# Edits to a minibinder against a bacterial AAA family ATPase

The binder covered a surface of a bacterial AAA family ATPase that ran from a strand, through a loop, to a helix. The strand presented histidine and arginine side chains, the loop carried a phenylalanine among smaller and more polar residues, and the helix offered methionine and isoleucine.

Target sequence: MTTSKNLVVGLVGVCTSGKTTLGTRLKAQGYHVRHIAQEHSFVKDMWQRIAKPDMLIFLDVSYEVSKQRRSMDWTQADYNEQQRRLMHAREHADLHIQTDLLNAEEVEAQALAFLKKAGSETE

Starting binder sequence: GEEEEEEEEEEEEVELANEVDFKMWRIVKKLGLDLNNLNDMAVFLKAMRKWAKEKGEKKMKRIMKIMPRIMNEEHLKLLAKVLAAQ

The 86-residue minibinder laid its first helix across this surface. Binder Glu10 and Glu11 formed salt bridges with target Arg34, Asn18 and Asp21 hydrogen-bonded to the target's backbone, and Met24, Trp25 and Val28 gathered around target Phe42. From the binder's third helix, Ile70 met target Met46 and Ile50.

Nothing was measured in the laboratory: both the structures and the effect of each edit were computed. Each mutant was compared with the parent, meaning the best design up to that point.

## 1. I70N

I70N was predicted to be severely damaging. In the parent, binder Ile70 rested against the nonpolar side chains of target Met46 and Ile50, whereas the mutant could not be placed reliably on the target. Asparagine is close to isoleucine in size, so its polar amide was probably the mismatch with this greasy patch. Ile70 was retained.

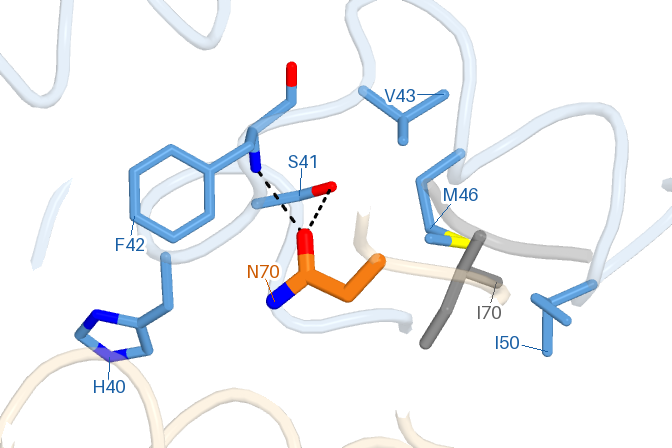
I70N beside target Met46 and Ile50, with the old side chain in gray, the new one in orange and target residues in blue. These views use one predicted model apiece and draw its polar contacts as dashes; the description keeps to bonds found in a majority of the models.

## 2. E11Y and V14Y

Together, E11Y and V14Y were predicted to weaken binding. Glu11, in the binder's first helix, had hydrogen-bonded to target His32 and paired with Arg34, but Tyr11 found no lasting partner. Tyr14 kept the valine's contacts with target Arg34, Ile50 and Ala51. Farther away, hydrogen bonds to target Arg49 and the Ser41 backbone disappeared. Either the lost charge or the added bulk could have been responsible, and neither edit was kept.

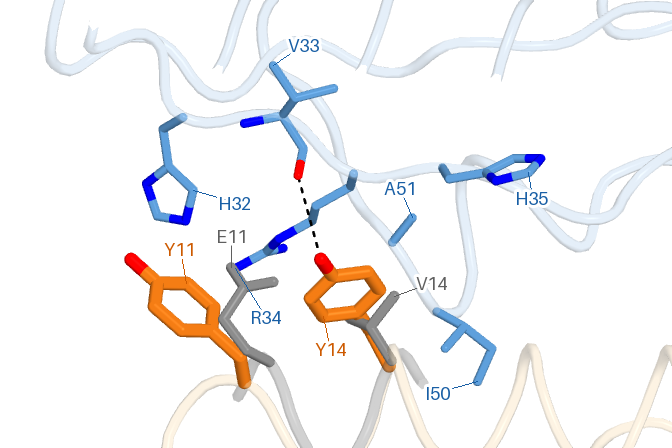
E11Y and V14Y with target His32, Arg34, Ile50 and Ala51.

## 3. H75Y

Computed binding went down sharply with H75Y. His75, in the binder's fourth helix, had only grazed target Phe42, yet the mutant had no dependable bound arrangement. So slight a contact did not explain the loss, and the histidine stayed.

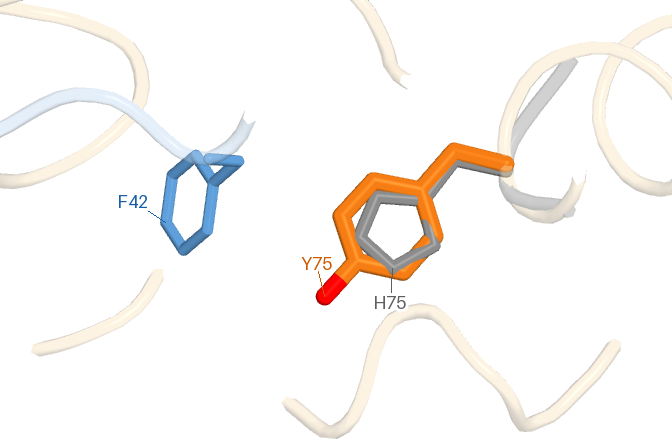
H75Y, overlaid on the parent's pose, near target Phe42.

## 4. D21N

D21N was predicted to strengthen binding. Binder Asp21 had hydrogen-bonded to the side chain and backbone of target Ser41. Asn21 bonded instead to the backbone of target Ala37 and His40, while staying against Met46. Binder Leu35 also reached target Phe42, although Glu11 loosened from target His32 and Asn18 from target Ile36.

An amide can donate hydrogen bonds as well as accept them, and it costs less to withdraw from water than a carboxylate. A neutral residue may therefore have suited this site better. This mutant became the parent.

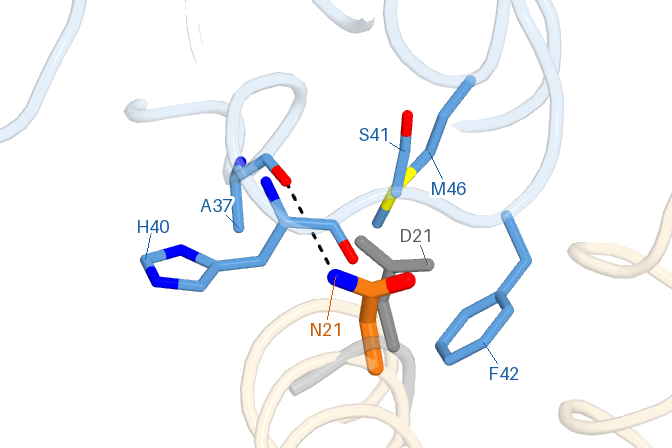
D21N among target Ala37, His40, Ser41 and Met46.

## 5. A17H and W25Q

The pair A17H and W25Q was strongly disfavored by the calculation. Binder His17 touched target Ile50, as the alanine had. Trp25 had lain against target His40 and Phe42, whereas Gln25 hydrogen-bonded to His40 and Arg85 and left Phe42. Binder Val28 also lost Phe42, and Ile70 lost target Ile50. The new polar bonds apparently did not make up for the lost nonpolar contact, though the effects of the two edits could not be separated. Both were discarded.

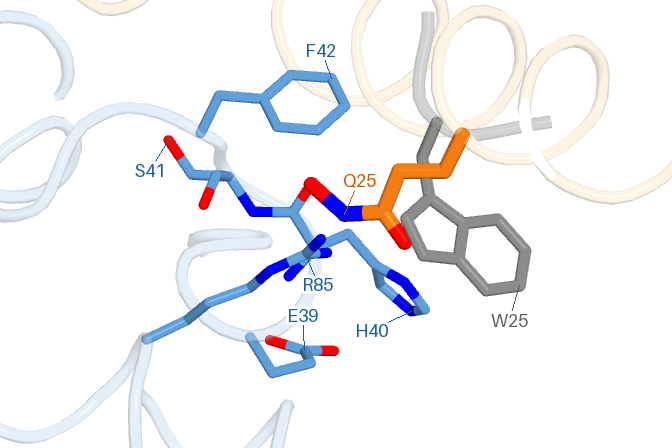
W25Q with target His40, Phe42 and Arg85.

## 6. N18Y

N18Y was predicted to be tolerated, with no clear gain. Binder Asn18 had hydrogen-bonded to the backbone of target His35 and Ala37, and the tyrosine simply leaned on those residues. Binder Asn21 lost its bond to Ala37, while bonds to target His32 and Arg49 returned. These changes seemed to cancel, and the parent was unchanged.

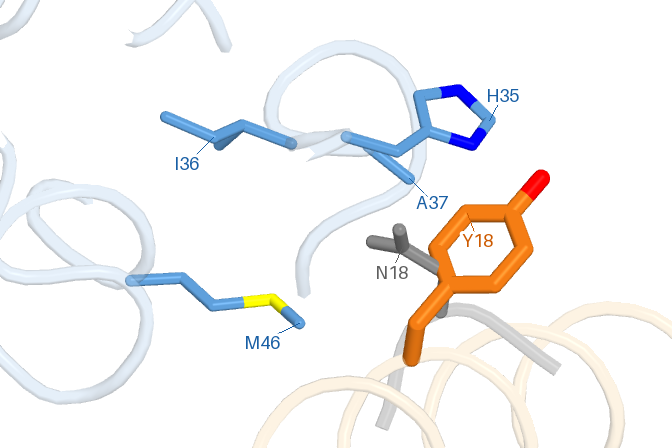
N18Y next to target His35, Ile36 and Ala37.

## 7. I70L

Computed binding held level with I70L. Binder Leu70 met target Met46 and Ile50 just as isoleucine had, and Glu11 regained target His32. Set beside I70N, this suggested that nonpolar character mattered more here than the exact branching of the side chain. The edit was not adopted.

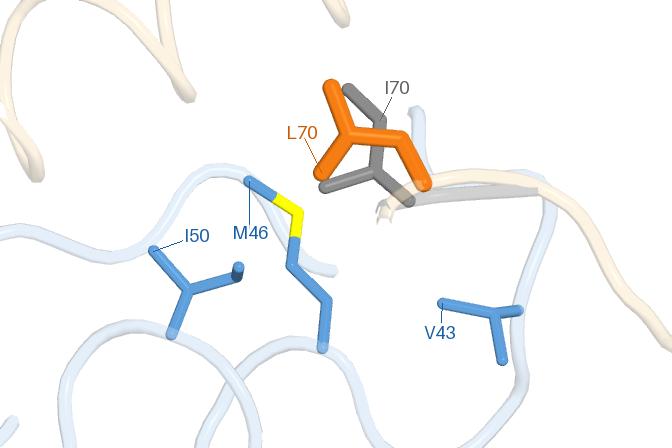
I70L with target Val43, Met46 and Ile50.

## 8. N18V and N21S

Combining N18V with N21S was predicted to impair binding. The binder's two asparagines had bonded to the target backbone at His35, Ala37 and His40, and neither replacement did so. Val18 only skimmed the surface, while Ser21 kept contact with target Met46. Giving up both sets of bonds with little in return was a plausible cause, but this mutant alone could not apportion the cost. The parent stood.

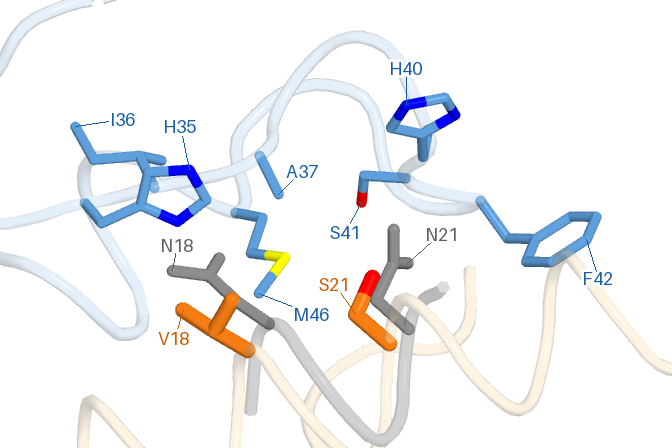
N18V and N21S along target His35, Ala37, His40 and Met46.

## 9. E10G and E11D

The calculation favored E10G together with E11D. Binder Glu10 had held the salt bridge to target Arg34, while Glu11 in this parent only brushed the strand. In the mutant, Asp11 took over the bridge and also lay against target His32 and hydrogen-bonded to it. Gly10 made little contact, and binder Asn21 lost its bond to target Ala37.

The shorter acid may have placed its carboxylate better between the two strand residues, but neither edit was tested alone. Both were carried forward.

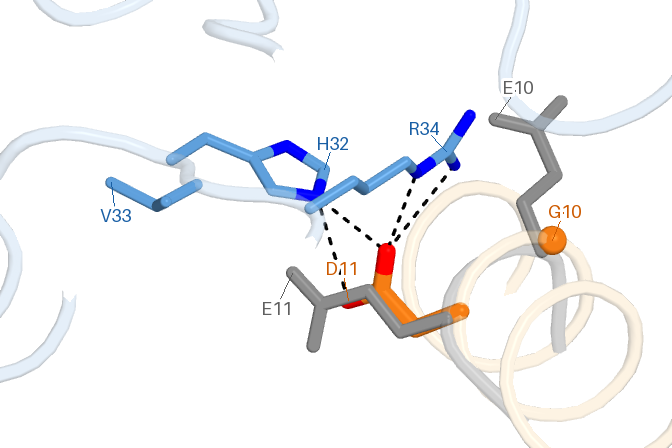
E10G and E11D facing target His32, Val33 and Arg34.

## 10. E7T

E7T was predicted to be neutral. Near the start of the binder's first helix, Thr7 preserved the glutamate's contact with target His32 and added a hydrogen bond from its own backbone to target Arg34. The negative charge thus appeared dispensable, but the edit was not taken up.

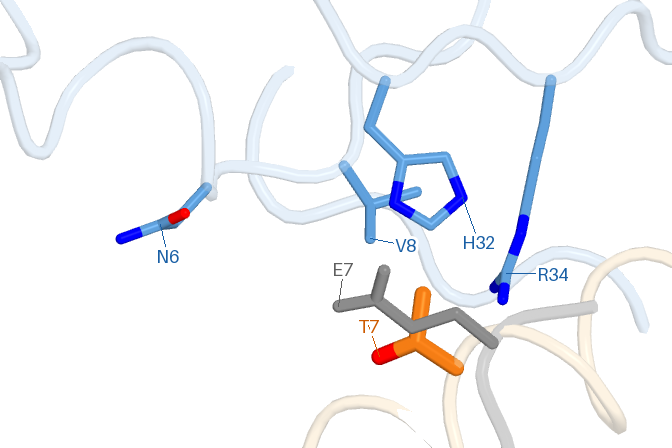
E7T near target His32 and Arg34.

## 11. E7S

With E7S, computed binding stayed about the same. Binder Ser7 no longer rested on target His32 as Glu7 had, although its backbone bonded to target Arg34. Either the exchange was even or neither contact counted for much. Glu7 remained.

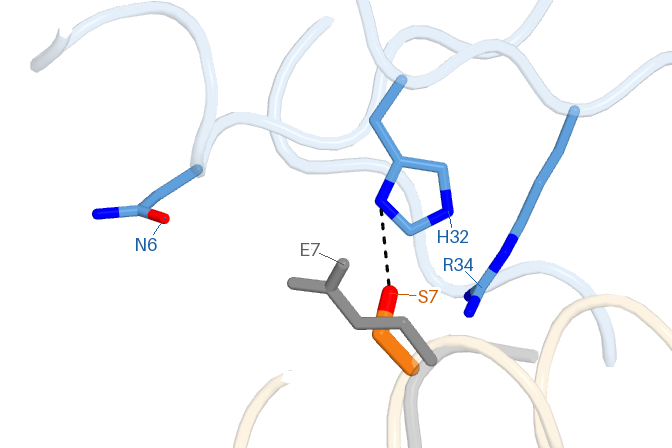
E7S with target Asn6, His32 and Arg34.

## 12. G10D

G10D made no appreciable difference to predicted binding. Like the glycine, binder Asp10 scarcely reached target Arg34, though Asn21 recovered its bond to the backbone of target Ala37. With binder Asp11 already paired to the arginine, another acid probably had little to add. Gly10 was kept.

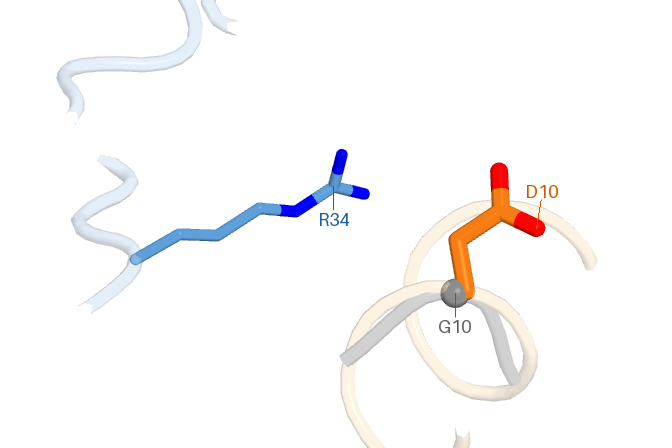
G10D beside target Arg34.

## 13. E13K and N21R

E13K with N21R was predicted to weaken binding greatly. Binder Glu13 had been at the fringe of target Ile50, and Asn21 had sat against target Met46 while bonding to the His40 backbone. No trustworthy complex emerged for the mutant. Arginine may have been too long for the site, or the added positive charge may have opposed target Arg34 and Arg49, but both ideas remained conjecture. The pair was rejected.

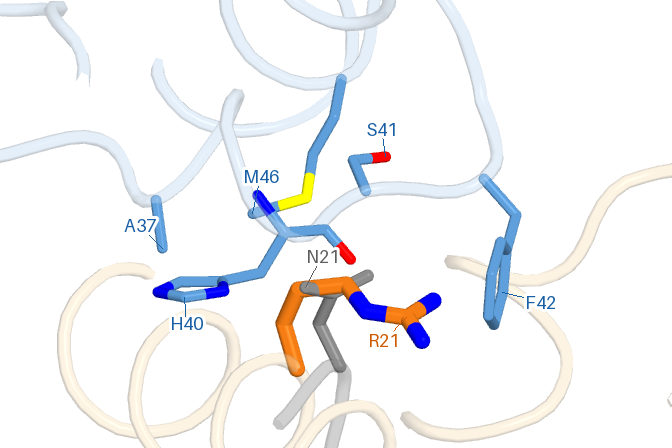
N21R with target Ala37, His40, Ser41 and Met46.

## 14. A17W and N18M

Computed binding fell steeply when A17W was paired with N18M. Binder Ala17 had touched target Ile50, and Asn18 had bonded to the backbone of target His35 and Ala37. The mutant's placement was too uncertain for new contacts to be read. Tryptophan might have crowded the interface, and methionine could not reproduce the amide's bonds. Neither edit went forward.

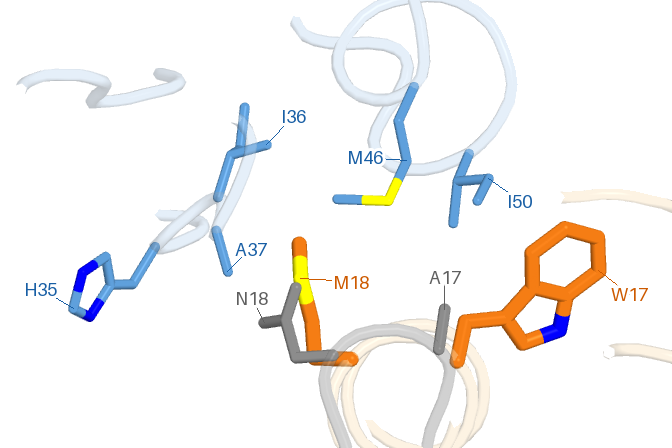
A17W and N18M near target His35, Ala37 and Ile50.

## 15. E13M

The calculation was indifferent to E13M. Binder Met13 settled against target Ile50, which the glutamate had hardly reached, but Glu7 lost contact with target His32 and Phe22 with target Ala37. A better local chemical match thus brought no net predicted benefit, and the parent was retained.

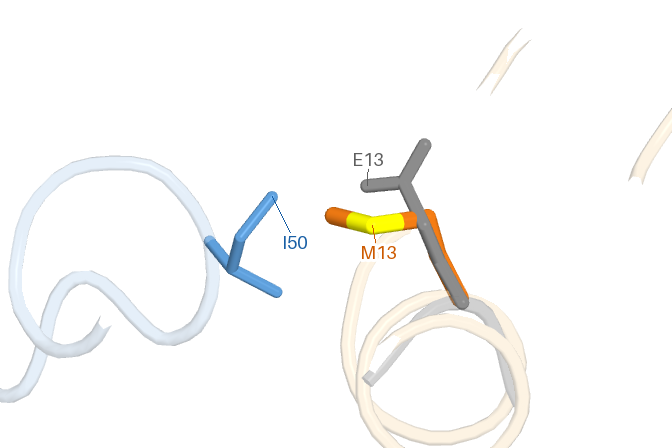
E13M beside target Ile50.

## 16. E7Y

E7Y was predicted to be tolerated without advantage. Binder Tyr7 kept the contact with target His32, extended to Val8 and hydrogen-bonded to the Asn6 backbone, while its own backbone bonded to target Arg34. Since glutamate, threonine, serine and tyrosine all fared alike, this edge of the interface probably contributed little. The edit was set aside.

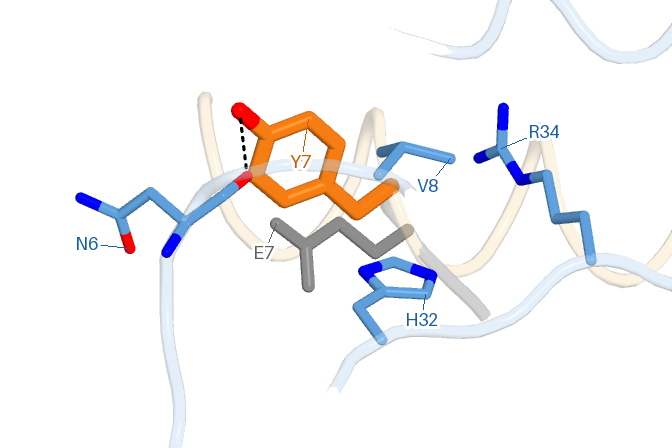
E7Y with target Asn6, Val8, His32 and Arg34.

## 17. N21S

On its own, N21S was predicted to improve binding. Binder Ser21 lay against target His40, giving up the asparagine's bond to that residue's backbone and its contact with Met46. Elsewhere, binder Lys29 formed a salt bridge with target Asp78, Glu13 reached target Ile50 and Asn18 reached target Ile36. Binder Phe22 and Ile70 lost target Ala37 and Ile50, respectively.

The smaller side chain may have let the first helix settle more favorably along its length. The result also pointed to N18V, or the combination, as the liability in mutant 8, although the parents differed. Ser21 was carried forward.

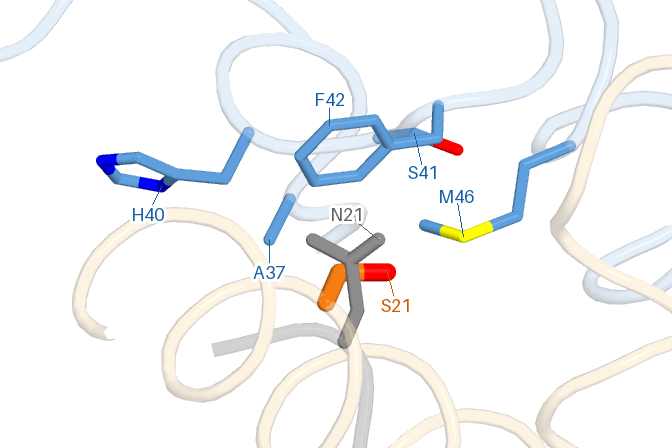
N21S among target Ala37, His40, Ser41 and Met46.

## 18. I70W and H75N

I70W together with H75N was disfavored by the calculation. In this parent, binder Ile70 touched target Met46 and shared a main-chain hydrogen bond with Val43. Trp70 spread over target Val43, Met46, Arg49 and Ile50, but that bond vanished, as did the one between the backbones of binder Asn72 and target Phe42. Binder Asn75 lost the histidine's faint contact with Phe42. The large ring may have pried the backbones apart, although H75N could also have been responsible, given the result for H75Y. Both edits were dropped.

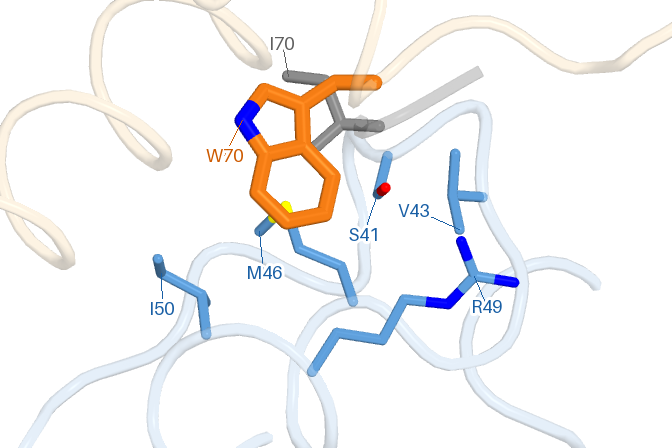
I70W with target Val43, Met46, Arg49 and Ile50.

## 19. G10E and W25D

G10E with W25D left computed binding essentially unchanged. Binder Glu10 restored a salt bridge to target Arg34 that glycine could not make. Asp25 lost the tryptophan's contact with target Phe42, but hydrogen-bonded to His40 and formed a salt bridge with Arg85. Binder Ile70 gained target Val43, while Glu13 lost target Ile50. The new charge pairs may have offset the missing aromatic ring, though neither edit was isolated. The parent was kept.

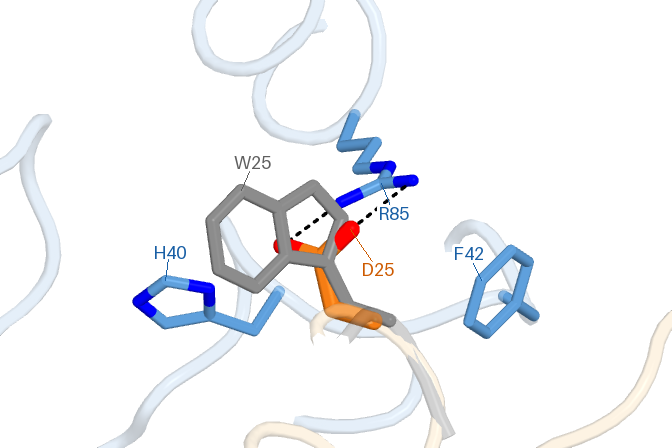
W25D with target His40, Phe42 and Arg85.

## The resulting design

The best design overall was mutant 17, which differed from the start by E10G, E11D and D21S, the last reached by way of asparagine. It was predicted to bind far better than the starting design, and its interface was modelled with confidence.

Final binder sequence: GEEEEEEEEGDEEVELANEVSFKMWRIVKKLGLDLNNLNDMAVFLKAMRKWAKEKGEKKMKRIMKIMPRIMNEEHLKLLAKVLAAQ

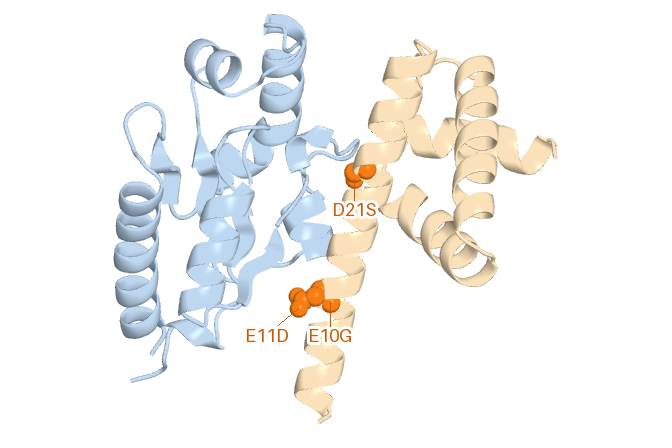
The final complex, with the target in pale blue, the binder in pale orange and the side chains that differ from the start as orange spheres.

## What the predictions favored

Along the target's strand, the predictions favored an acid at binder position 11 to engage His32 and Arg34, with Asp11 beside Gly10 preferred to the original glutamates. Once that pair was in place, single edits at binder positions 7, 10 and 13 made little difference.

Against the target's loop, they favored a small, neutral residue at binder position 21, where serine ranked above asparagine and asparagine above aspartate. Binder Asn18 supplied hydrogen bonds to the target backbone, though tyrosine was tolerated there. Binder Met24, Trp25, Val28 and Leu35 gave target Phe42 a nonpolar surround, Phe22 met target His40, and Lys29 paired with target Asp78. Trp25 was replaced without predicted loss only by an aspartate that reached target Arg85, in the company of G10E.

At target Met46 and Ile50, the preferred design offered aliphatic side chains, with Val14 and Ile70, and leucine had served equally well at position 70. The main chain of binder residues 70 and 72 bonded to that of target Val43 and Phe42.

The clearest things to avoid were a polar asparagine at binder position 70 and a tyrosine at 75. Paired edits gave less specific warnings against tyrosines at 11 and 14, larger residues at 17, positive charges at 13 and 21, valine at 18, and tryptophan at 70 with asparagine at 75.